# Designing a minibinder against a Chloracidobacterium zinc finger/thioredoxin protein

Our target was a zinc finger/thioredoxin putative domain-containing protein from Chloracidobacterium.

Target sequence: MKVVCTQCRAKFDIQEKNLPDKPFQVNCPKCRFEMTVKPPPKATPTLRGAPKRMQANQDAIMQLVALLTGQTARNADGSTGPLASWQRRQTLLCLADPAQAQHVLEKLDHQAYAPTVCTEVSKAIELMRDSRVDMVLLDPQFDSANQGGITILRHINSLPPKYRRRTYLVLVSPQVKTLDTYMAFLNGVNLTINTSDIDTINQILERSIRDFNELYRGYNAAAGLSPF

Starting binder: MISREEFLDYYENLSEVLSDEELEKAVERRFKEKIKDLPEELKKFFRKLLRYGLRLLDGHPKENPEFWEALFHYLYDLEELIEWYREKRR

Backbone model:
């Protein structure tokens, strides 16, 4: 499969043989920018109909076309803006209150983030498995009937560290202090945001991400990885 | 190579018998040994990450068992990043 680096626009090929069945990271051979690429769904032992396999291949092809051209796929999103949706931080909103989810959608900078609203934990996990997800905003009360909060938390924290560090987990709750690094550390999340601070969410996210990238600057350079 | 579970059990058991100062020194000694053959720029980076984790102890109750568990998970994740870097460089 052909990939275009979103940072330097270099074109390169990824061998499709033996691809993992999860979103995987690839490094640009020119600038060493690490990109998460969603593999095409494979025929798995789990029973899946041929229409879903064909649909997943079409989605993967459209993502590759957008990457290779360095532009938005015209028919996929209809935009010619500075960044296509797949070039932005793919962000799941796993929030319990629909009004809060709508508030976050209104405040979030859509030039930097591509939000998807989730209402069910099973769908959120499906998205994380089947596509690139860079960020998750999690309310502990998300899908509480199905233990959605703890299930998402455990799912992300069970990832190998090389994938875990590429998934920005943000705890959103009235019970946390915004930018509380100690509580973030205890809870296995990257960032805490009090719901009262959603109006300034973009400044909070960018500060947190900047500090995270500074912490990992030496490692990223040595490993040939881009900043988050 | 020991499993993540065996690694975490080892450090959690040490926290039951060692003082906090002794445990910090043991963690630092093990980590220094783990990185000793890396390039100097990476040694500086991994020491920075270890110090970042240990600084979260400052100003917070060290008798909190959830903190020690979180710290052991953090240290294990750092060791896995080291191993991933080594494999990538082969």
């Amino acid at each position: 499969m052909k990939v275009v680096c979103t940072q330097c626009r270099a074109k390169f090929d990824i061998q499709e043989k033996n691809l993992p069945d999860k979103p995987f990271q690839v490094n640009c051979p020119k600038c060493r920018f690490e990109m998460t690429v969603k593999p095409p769904p494979k025929a798995t032992p789990t029973l899946r109909g041929a229409p879903k396999r064909m649909q997943a291949n079409q989605d993967a092809i459209m993502q590759l076309v957008a990457l290779l051209t360095g532009q938005t796929a015209r028919n996929a999103d209809g935009s010619t803006g500075p960044l296509a949706s797949w070039q932005r931080r793919q962000t799941l909103l796993c929030l319990a209150d629909p009004a809060q989810a709508q508030h976050v959608l209104e405040k979030l900078d859509h030039q930097a983030y591509a939000p998807t609203v989730c209402t069910e934990v099973s769908k959120a996990i499906e998205l994380m498995r089947d596509s690139r997800v860079d960020m998750v905003l999690l309310d502990p009360q998300f899908d509480s009937a199905n233990q959605g909060g703890i299930t998402i938390l455990r799912h992300i924290n069970s990832l190998p560290p090389k994938y875990r560090r590429r998934t920005y987990l943000v705890l959103v709750s009235p019970q946390v202090k915004t930018l509380d690094t100690y509580m973030a550390f205890l809870n296995g999340v990257n960032l805490t945001i009090n719901t009262s601070d959603i109006d300034t969410i973009n400044q909070i996210l960018e500060r947190s991400i900047r500090d995270f990238n500074e912490l990992y600057r030496g490692y990223n350079a040595a490993a040939g990885l881009s900043p988050f | 190579m020991i499993s993540r579970e065996e690694f975490l059990d080892y450090y959690e058991n040490l926290s039951e018998v060692l003082s906090d100062e002794e445990l910090e020194k043991a963690v630092e000694r093990r980590f220094k040994e783990k990185i000793k053959d890396l390039p100097e720029e990476l040694k500086k980076f991994f020491r920075k990450l270890l110090r970042y984790g240990l600084r979260l102890l400052d100003g917070h109750p060290k008798e909190n068992p959830e903190f020690w568990e979180a710290l052991f998970h953090y240290l294990y994740d750092l060791e896995e990043l080291i191993e991933w870097y080594r494999e990538k460089r082969r």

Every structure and every binding outcome here was computed, not measured.

## Along the binder's helix 4

We began with A70->D, which was predicted to perform worse against the target than the template, our best design at any given point and for now the starting binder. The binder's A70 had rested against the target's F185, but the mutant could not be placed with confidence. A charged side chain was probably a poor partner for that greasy ring.

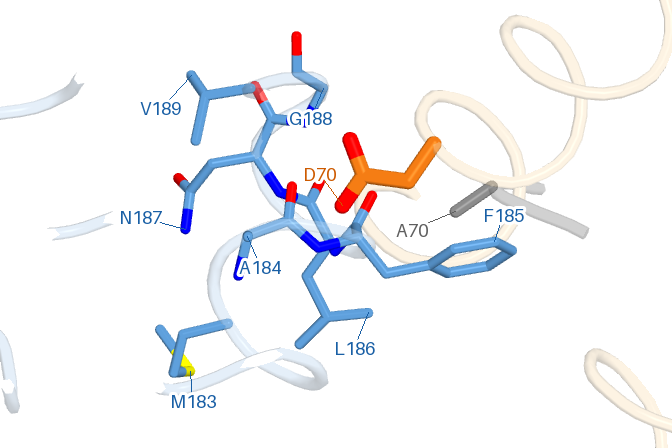
A70->D laid onto the template's pose near the target's F185 and L186, with the old side chain gray, the new one orange and target residues blue. These views use one predicted model apiece and draw its polar contacts as dashes; only those that persist from model to model count as bonds in the text.

Next came A70->F, and the computed verdict was a loss. Phenylalanine could in principle stack with the target's F185, yet no reliable pose emerged. Greasiness alone was evidently not enough, and the site may have had room only for something small.

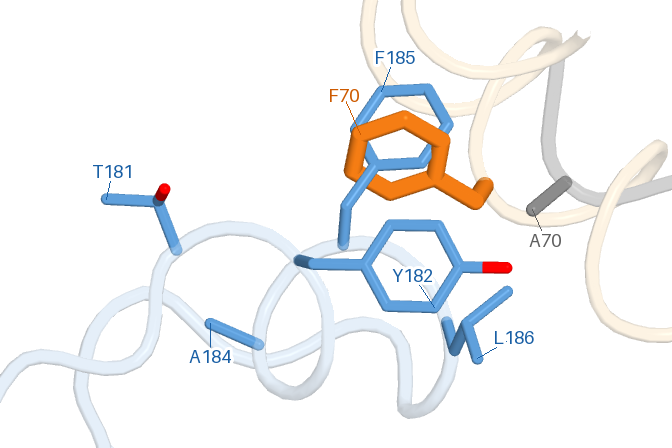
A70->F laid onto the template's pose near the target's Y182, F185 and L186.

The binder carrying L81->V was predicted to underperform the template. In the template, L81 lay against the target's P161, R165 and Y219, and its backbone formed a hydrogen bond to Y219. With valine, the pose was uncertain. Being shorter and less at home in a helix, valine may have failed to fill that space.

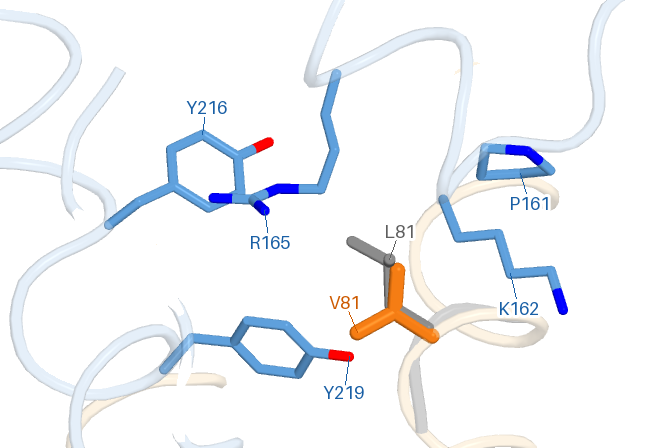
L81->V laid onto the template's pose among the target's P161, R165 and Y219.

With L81->Q, the modelled complex formed less readily and again had no dependable pose. Glutamine had the reach that valine lacked, but put a polar amide between the target's P161 and Y219. Together, the two mutants suggested that this position needed both leucine's length and its nonpolar character.

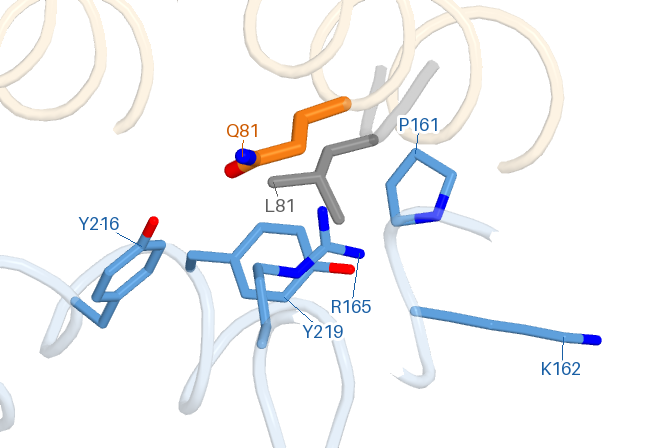
L81->Q among the target's P161, R165 and Y219.

## Helices 3 and 4 together

Against the target, the L49->R/L81->K mutant was predicted to do worse than the template. The binder's L49, in helix 3, had nestled against the target's L215 and Y216, so positive charges replaced leucines at two hydrophobic sites, one of them beside the target's own positive R165. No trustworthy pose remained, and either mutation could have been responsible.

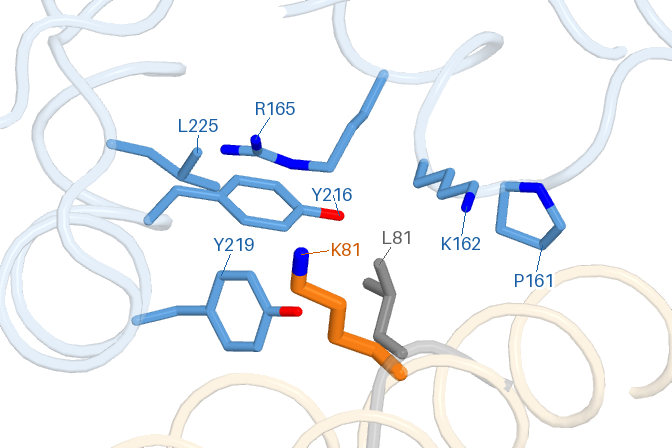
L81->K laid onto the template's pose near the target's P161, R165 and Y219.

For A70->S/K88->R, the predicted verdict was a loss. The binder's A70 had touched the target's F185, while K88, near the end of helix 4, had donated a hydrogen bond to the backbone of the target's A223. Serine added polarity and arginine changed the donor's shape, but with the pose unresolved, we could not tell which mattered.

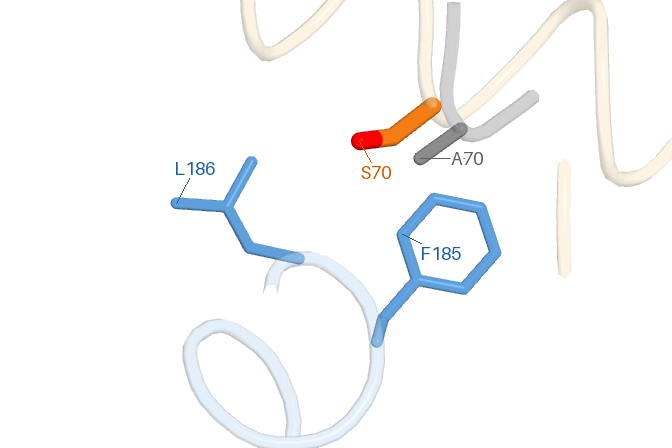
A70->S beside the target's F185 and L186.

The binder with F45->L/W84->F was expected to bind less well than the template. Its F45, in helix 3, had covered the target's Y216, G218 and Y219, and its W84, in helix 4, had met the target's K162, Y219, A223 and L225. Shrinking both side chains may have left too little surface around Y219. The pose was uncertain, and neither mutation could be singled out.

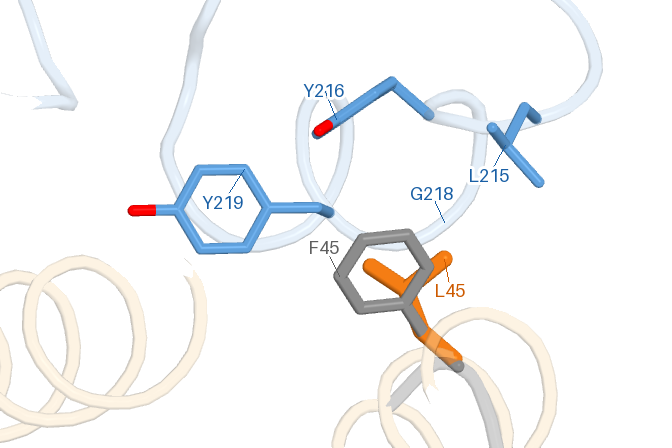
F45->L laid onto the template's pose near the target's L215, Y216, G218 and Y219.

## The start of helix 4

After F67->P, the complex was predicted to form less readily. The binder's F67 had leaned on the target's Y182 and F185, whereas the mutant had no well-defined placement. Proline removed the aromatic ring and constrained the helical backbone, and both effects could have contributed.

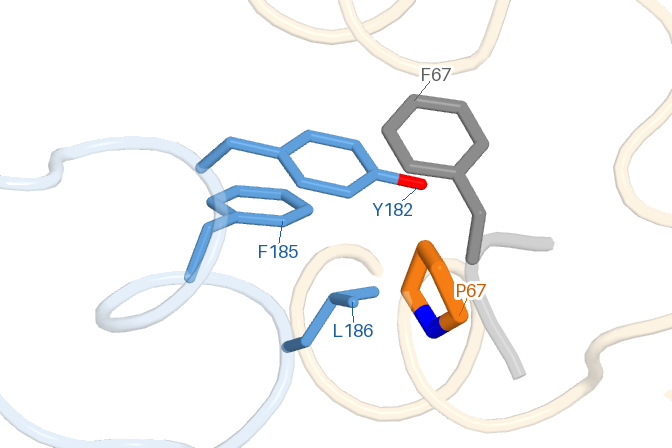
F67->P laid onto the template's pose near the target's Y182, F185 and L186.

The E66->K mutant was predicted to perform better against the target, and it became the template. Both glutamate and lysine only grazed the target's L186. The pose shifted, bringing the binder's L42 onto the target's Y219. Meanwhile the binder's K48 lost its hydrogen bond to the backbone of the target's E214, and its W84 left the target's Y219 and A223. Reversing the charge may have acted indirectly, since the local contacts did not explain the gain.

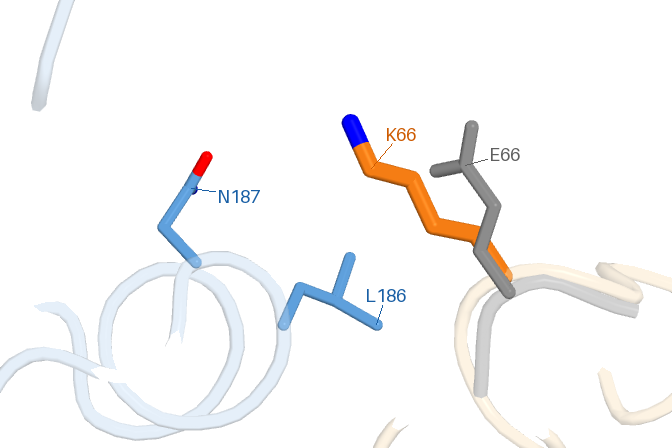
E66->K near the target's L186 and N187.

## Around the target's Y219 and F185

We then came to L49->M/Y85->W, where the computed verdict was a gain, and both mutations entered the template. Methionine kept leucine's contacts with the target's L215 and Y216. At position 85 in helix 4, tyrosine had touched the target's A222, and tryptophan now met A223. In the shifted pose, the binder's K48 hydrogen-bonded to the backbone of the target's L215, and its W84 picked up the target's Y219 and L225. A flexible chain and a broader ring may have fitted these surfaces more snugly, but the credit belonged to the pair.

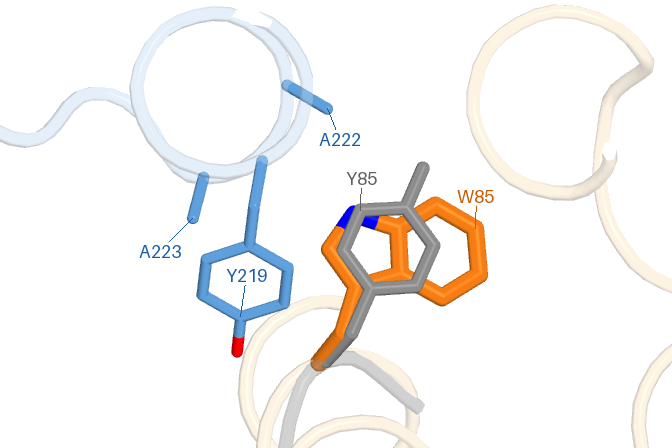
Y85->W near the target's Y219, A222 and A223, with the old binder laid onto the new pose.

Carrying Y74->H, the binder was predicted to fall short of this template. Histidine still touched the target's F185 from helix 4, as tyrosine had, but the pose moved. The binder's K48 regained its hydrogen bond to the target's E214 backbone, and its W84 lost the target's L225. The smaller, more polar ring probably covered F185 less well.

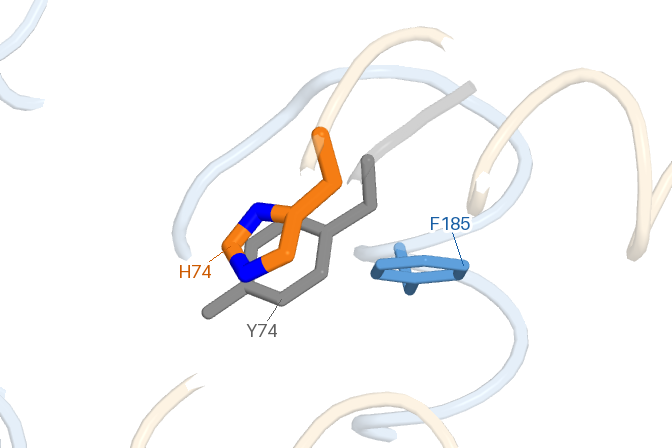
Y74->H beside the target's F185, with the old binder laid onto the new pose.

With F46->Y, the modelled complex formed less readily. Either ring, projecting from the binder's helix 3, contacted the target's Y219, but the pose shifted and the binder's W84 again lost the target's L225. The added hydroxyl may have been awkward to accommodate, although the retained contact offered little explanation.

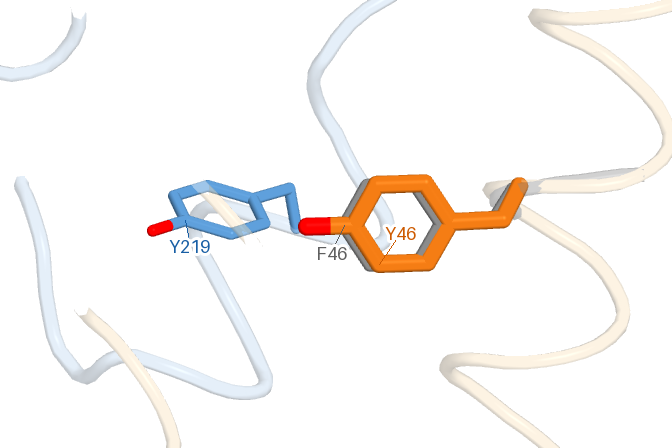
F46->Y beside the target's Y219, with the old binder laid onto the new pose.

Against the target, L71->E was predicted to perform far worse than the template. Leucine, in the binder's helix 4, had pressed against the target's F185, which glutamate scarcely reached. As the pose shifted, the binder's F46 lost the target's Y219, its F67 lost the target's L186, and its K48 switched its hydrogen bond from the target's L215 backbone to that of E214. A charge in this hydrophobic cluster apparently unsettled both ends of the interface.

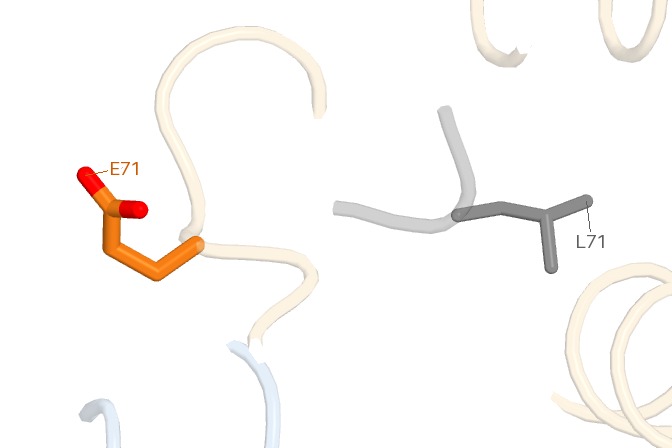
L71->E with the old binder laid onto the new pose and no target residue close enough to be drawn.

For M49->L/D58->K, the computed verdict was a large loss. The restored leucine still met the target's L215 and Y216, and the binder's loop position 58 made no steady target contact with either side chain. Yet the pose moved: the binder's L42 left the target's Y219, and the hydrogen bonds from the binder's K48 to the target's L215 and from its L81 to Y219 disappeared. It was tempting to conclude that methionine mattered, but the loop's charge reversal could equally have been the cause.

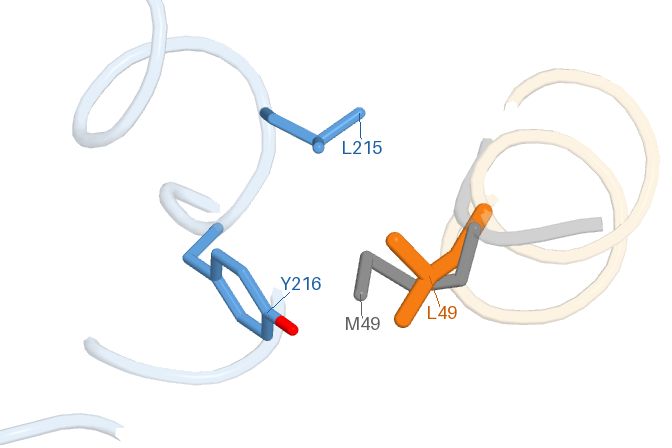
M49->L beside the target's L215 and Y216, with the old binder laid onto the new pose.

The binder bearing F67->L/Y74->H was predicted to underperform the template by a wide margin. Its F67 had spanned the target's Y182, F185 and L186, whereas leucine merely brushed L186. H74 stayed on F185. In the altered pose, the binder's Y52 moved from the target's L215 to T181, its L56 lost T181, and its K48 lost the hydrogen bond to L215. Because Y74->H alone had cost less, removing the ring at 67 probably added to the damage.

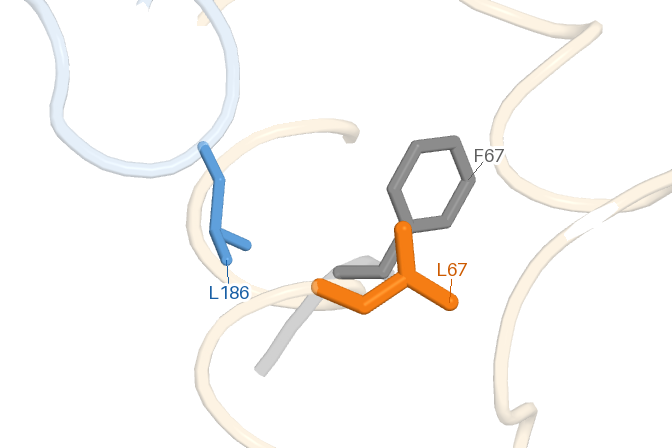
F67->L near the target's L186, with the old binder laid onto the new pose.

## The edges of the interface

Upon K66->H, the complex was predicted to form far less readily. The binder's lysine had only skimmed the target's L186, yet histidine left the pose in doubt. Lysine had now outdone both negative glutamate and mostly neutral histidine. That could reflect a preference for positive charge, but so faint a contact did not account for the effect.

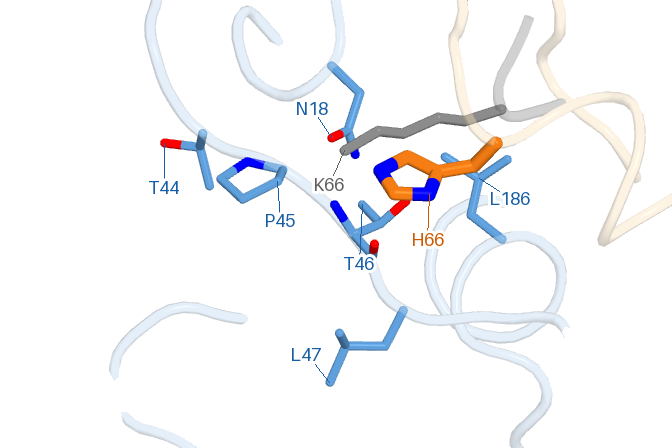
K66->H laid onto the template's pose near the target's L186, N18 and T44 through L47.

The W84->E mutant was predicted to perform better against the target and became the template. Tryptophan had lain against the target's K162, Y219 and L225. Glutamate gave up those contacts and formed a salt bridge with the target's R165. The binder's L81 also settled against R165, and its W85 gained the target's Y219. An acid plausibly suited this positively charged edge, while the neighboring tryptophan took over the aromatic contact.

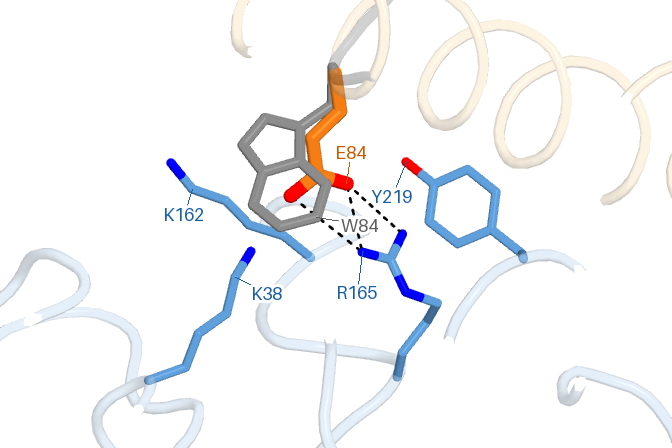
W84->E near the target's K162, R165 and Y219, with the old binder laid onto the new pose.

For G59->Y/L71->M, the predicted verdict was a loss. The binder's loop position 59 had no lasting target contact before or after, and methionine kept leucine's contact with the target's F185. The pose shifted, moving the binder's L56 from the target's T181 to Y182. Replacing glycine may have strained the loop, or methionine may have fitted less well; this mutant could not separate the two.

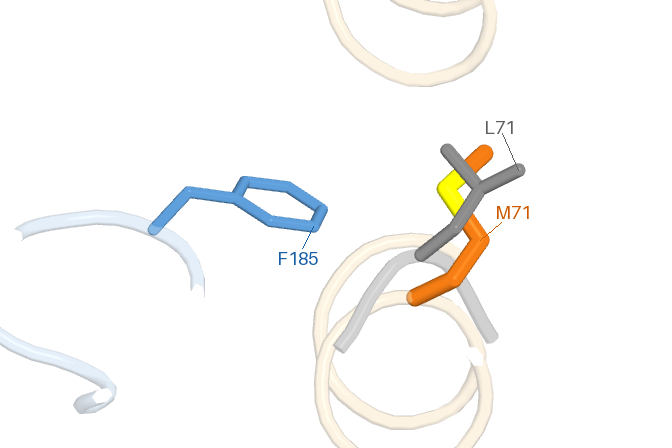
L71->M beside the target's F185.

## What this target wants

The best design overall carried L49->M/E66->K/W84->E/Y85->W. It was predicted to bind far better than the starting binder, and its interface was modelled with confidence.

Final binder: MISREEFLDYYENLSEVLSDEELEKAVERRFKEKIKDLPEELKKFFRKMLRYGLRLLDGHPKENPKFWEALFHYLYDLEELIEEWREKRR

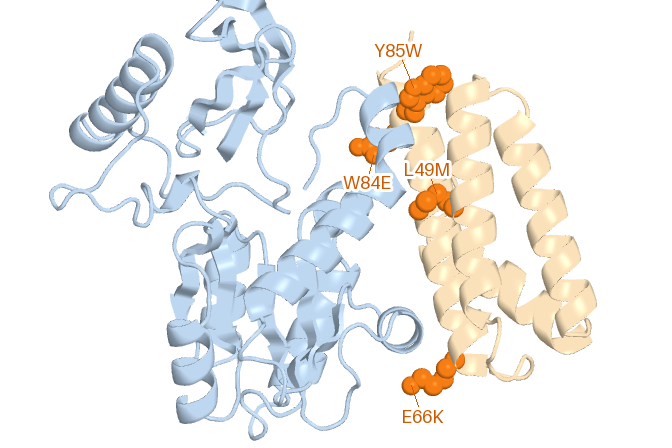
The whole final complex, with the target pale blue, the binder pale orange and side chains that differ from the start as orange spheres.

The predictions favored a binder that covered two hydrophobic patches. Around the target's F185, the binder's L56, F67, A70, L71 and Y74 carried the contact. The preference was for large aromatic rings at 67 and 74, a small nonpolar side chain at 70 and leucine at 71.

Around the target's L215, Y216 and Y219, the binder relied on L42, F45, F46, M49, Y52, L81 and W85. Phenylalanine was preferred to tyrosine at 46, and leucine to valine or glutamine at 81. Methionine at 49 and tryptophan at 85 were favored as a pair.

At the edges, the predictions favored an acid at binder position 84 to meet the target's R165, and lysine at 66 for reasons the contacts left open. The binder's K48 and K88 supplied hydrogen bonds to the target's backbone, and its N64 one to the target's Y182. What the predictions advised against was charge within the hydrophobic patches, bulk at 70, proline at 67 and smaller replacements for the rings around the target's F185.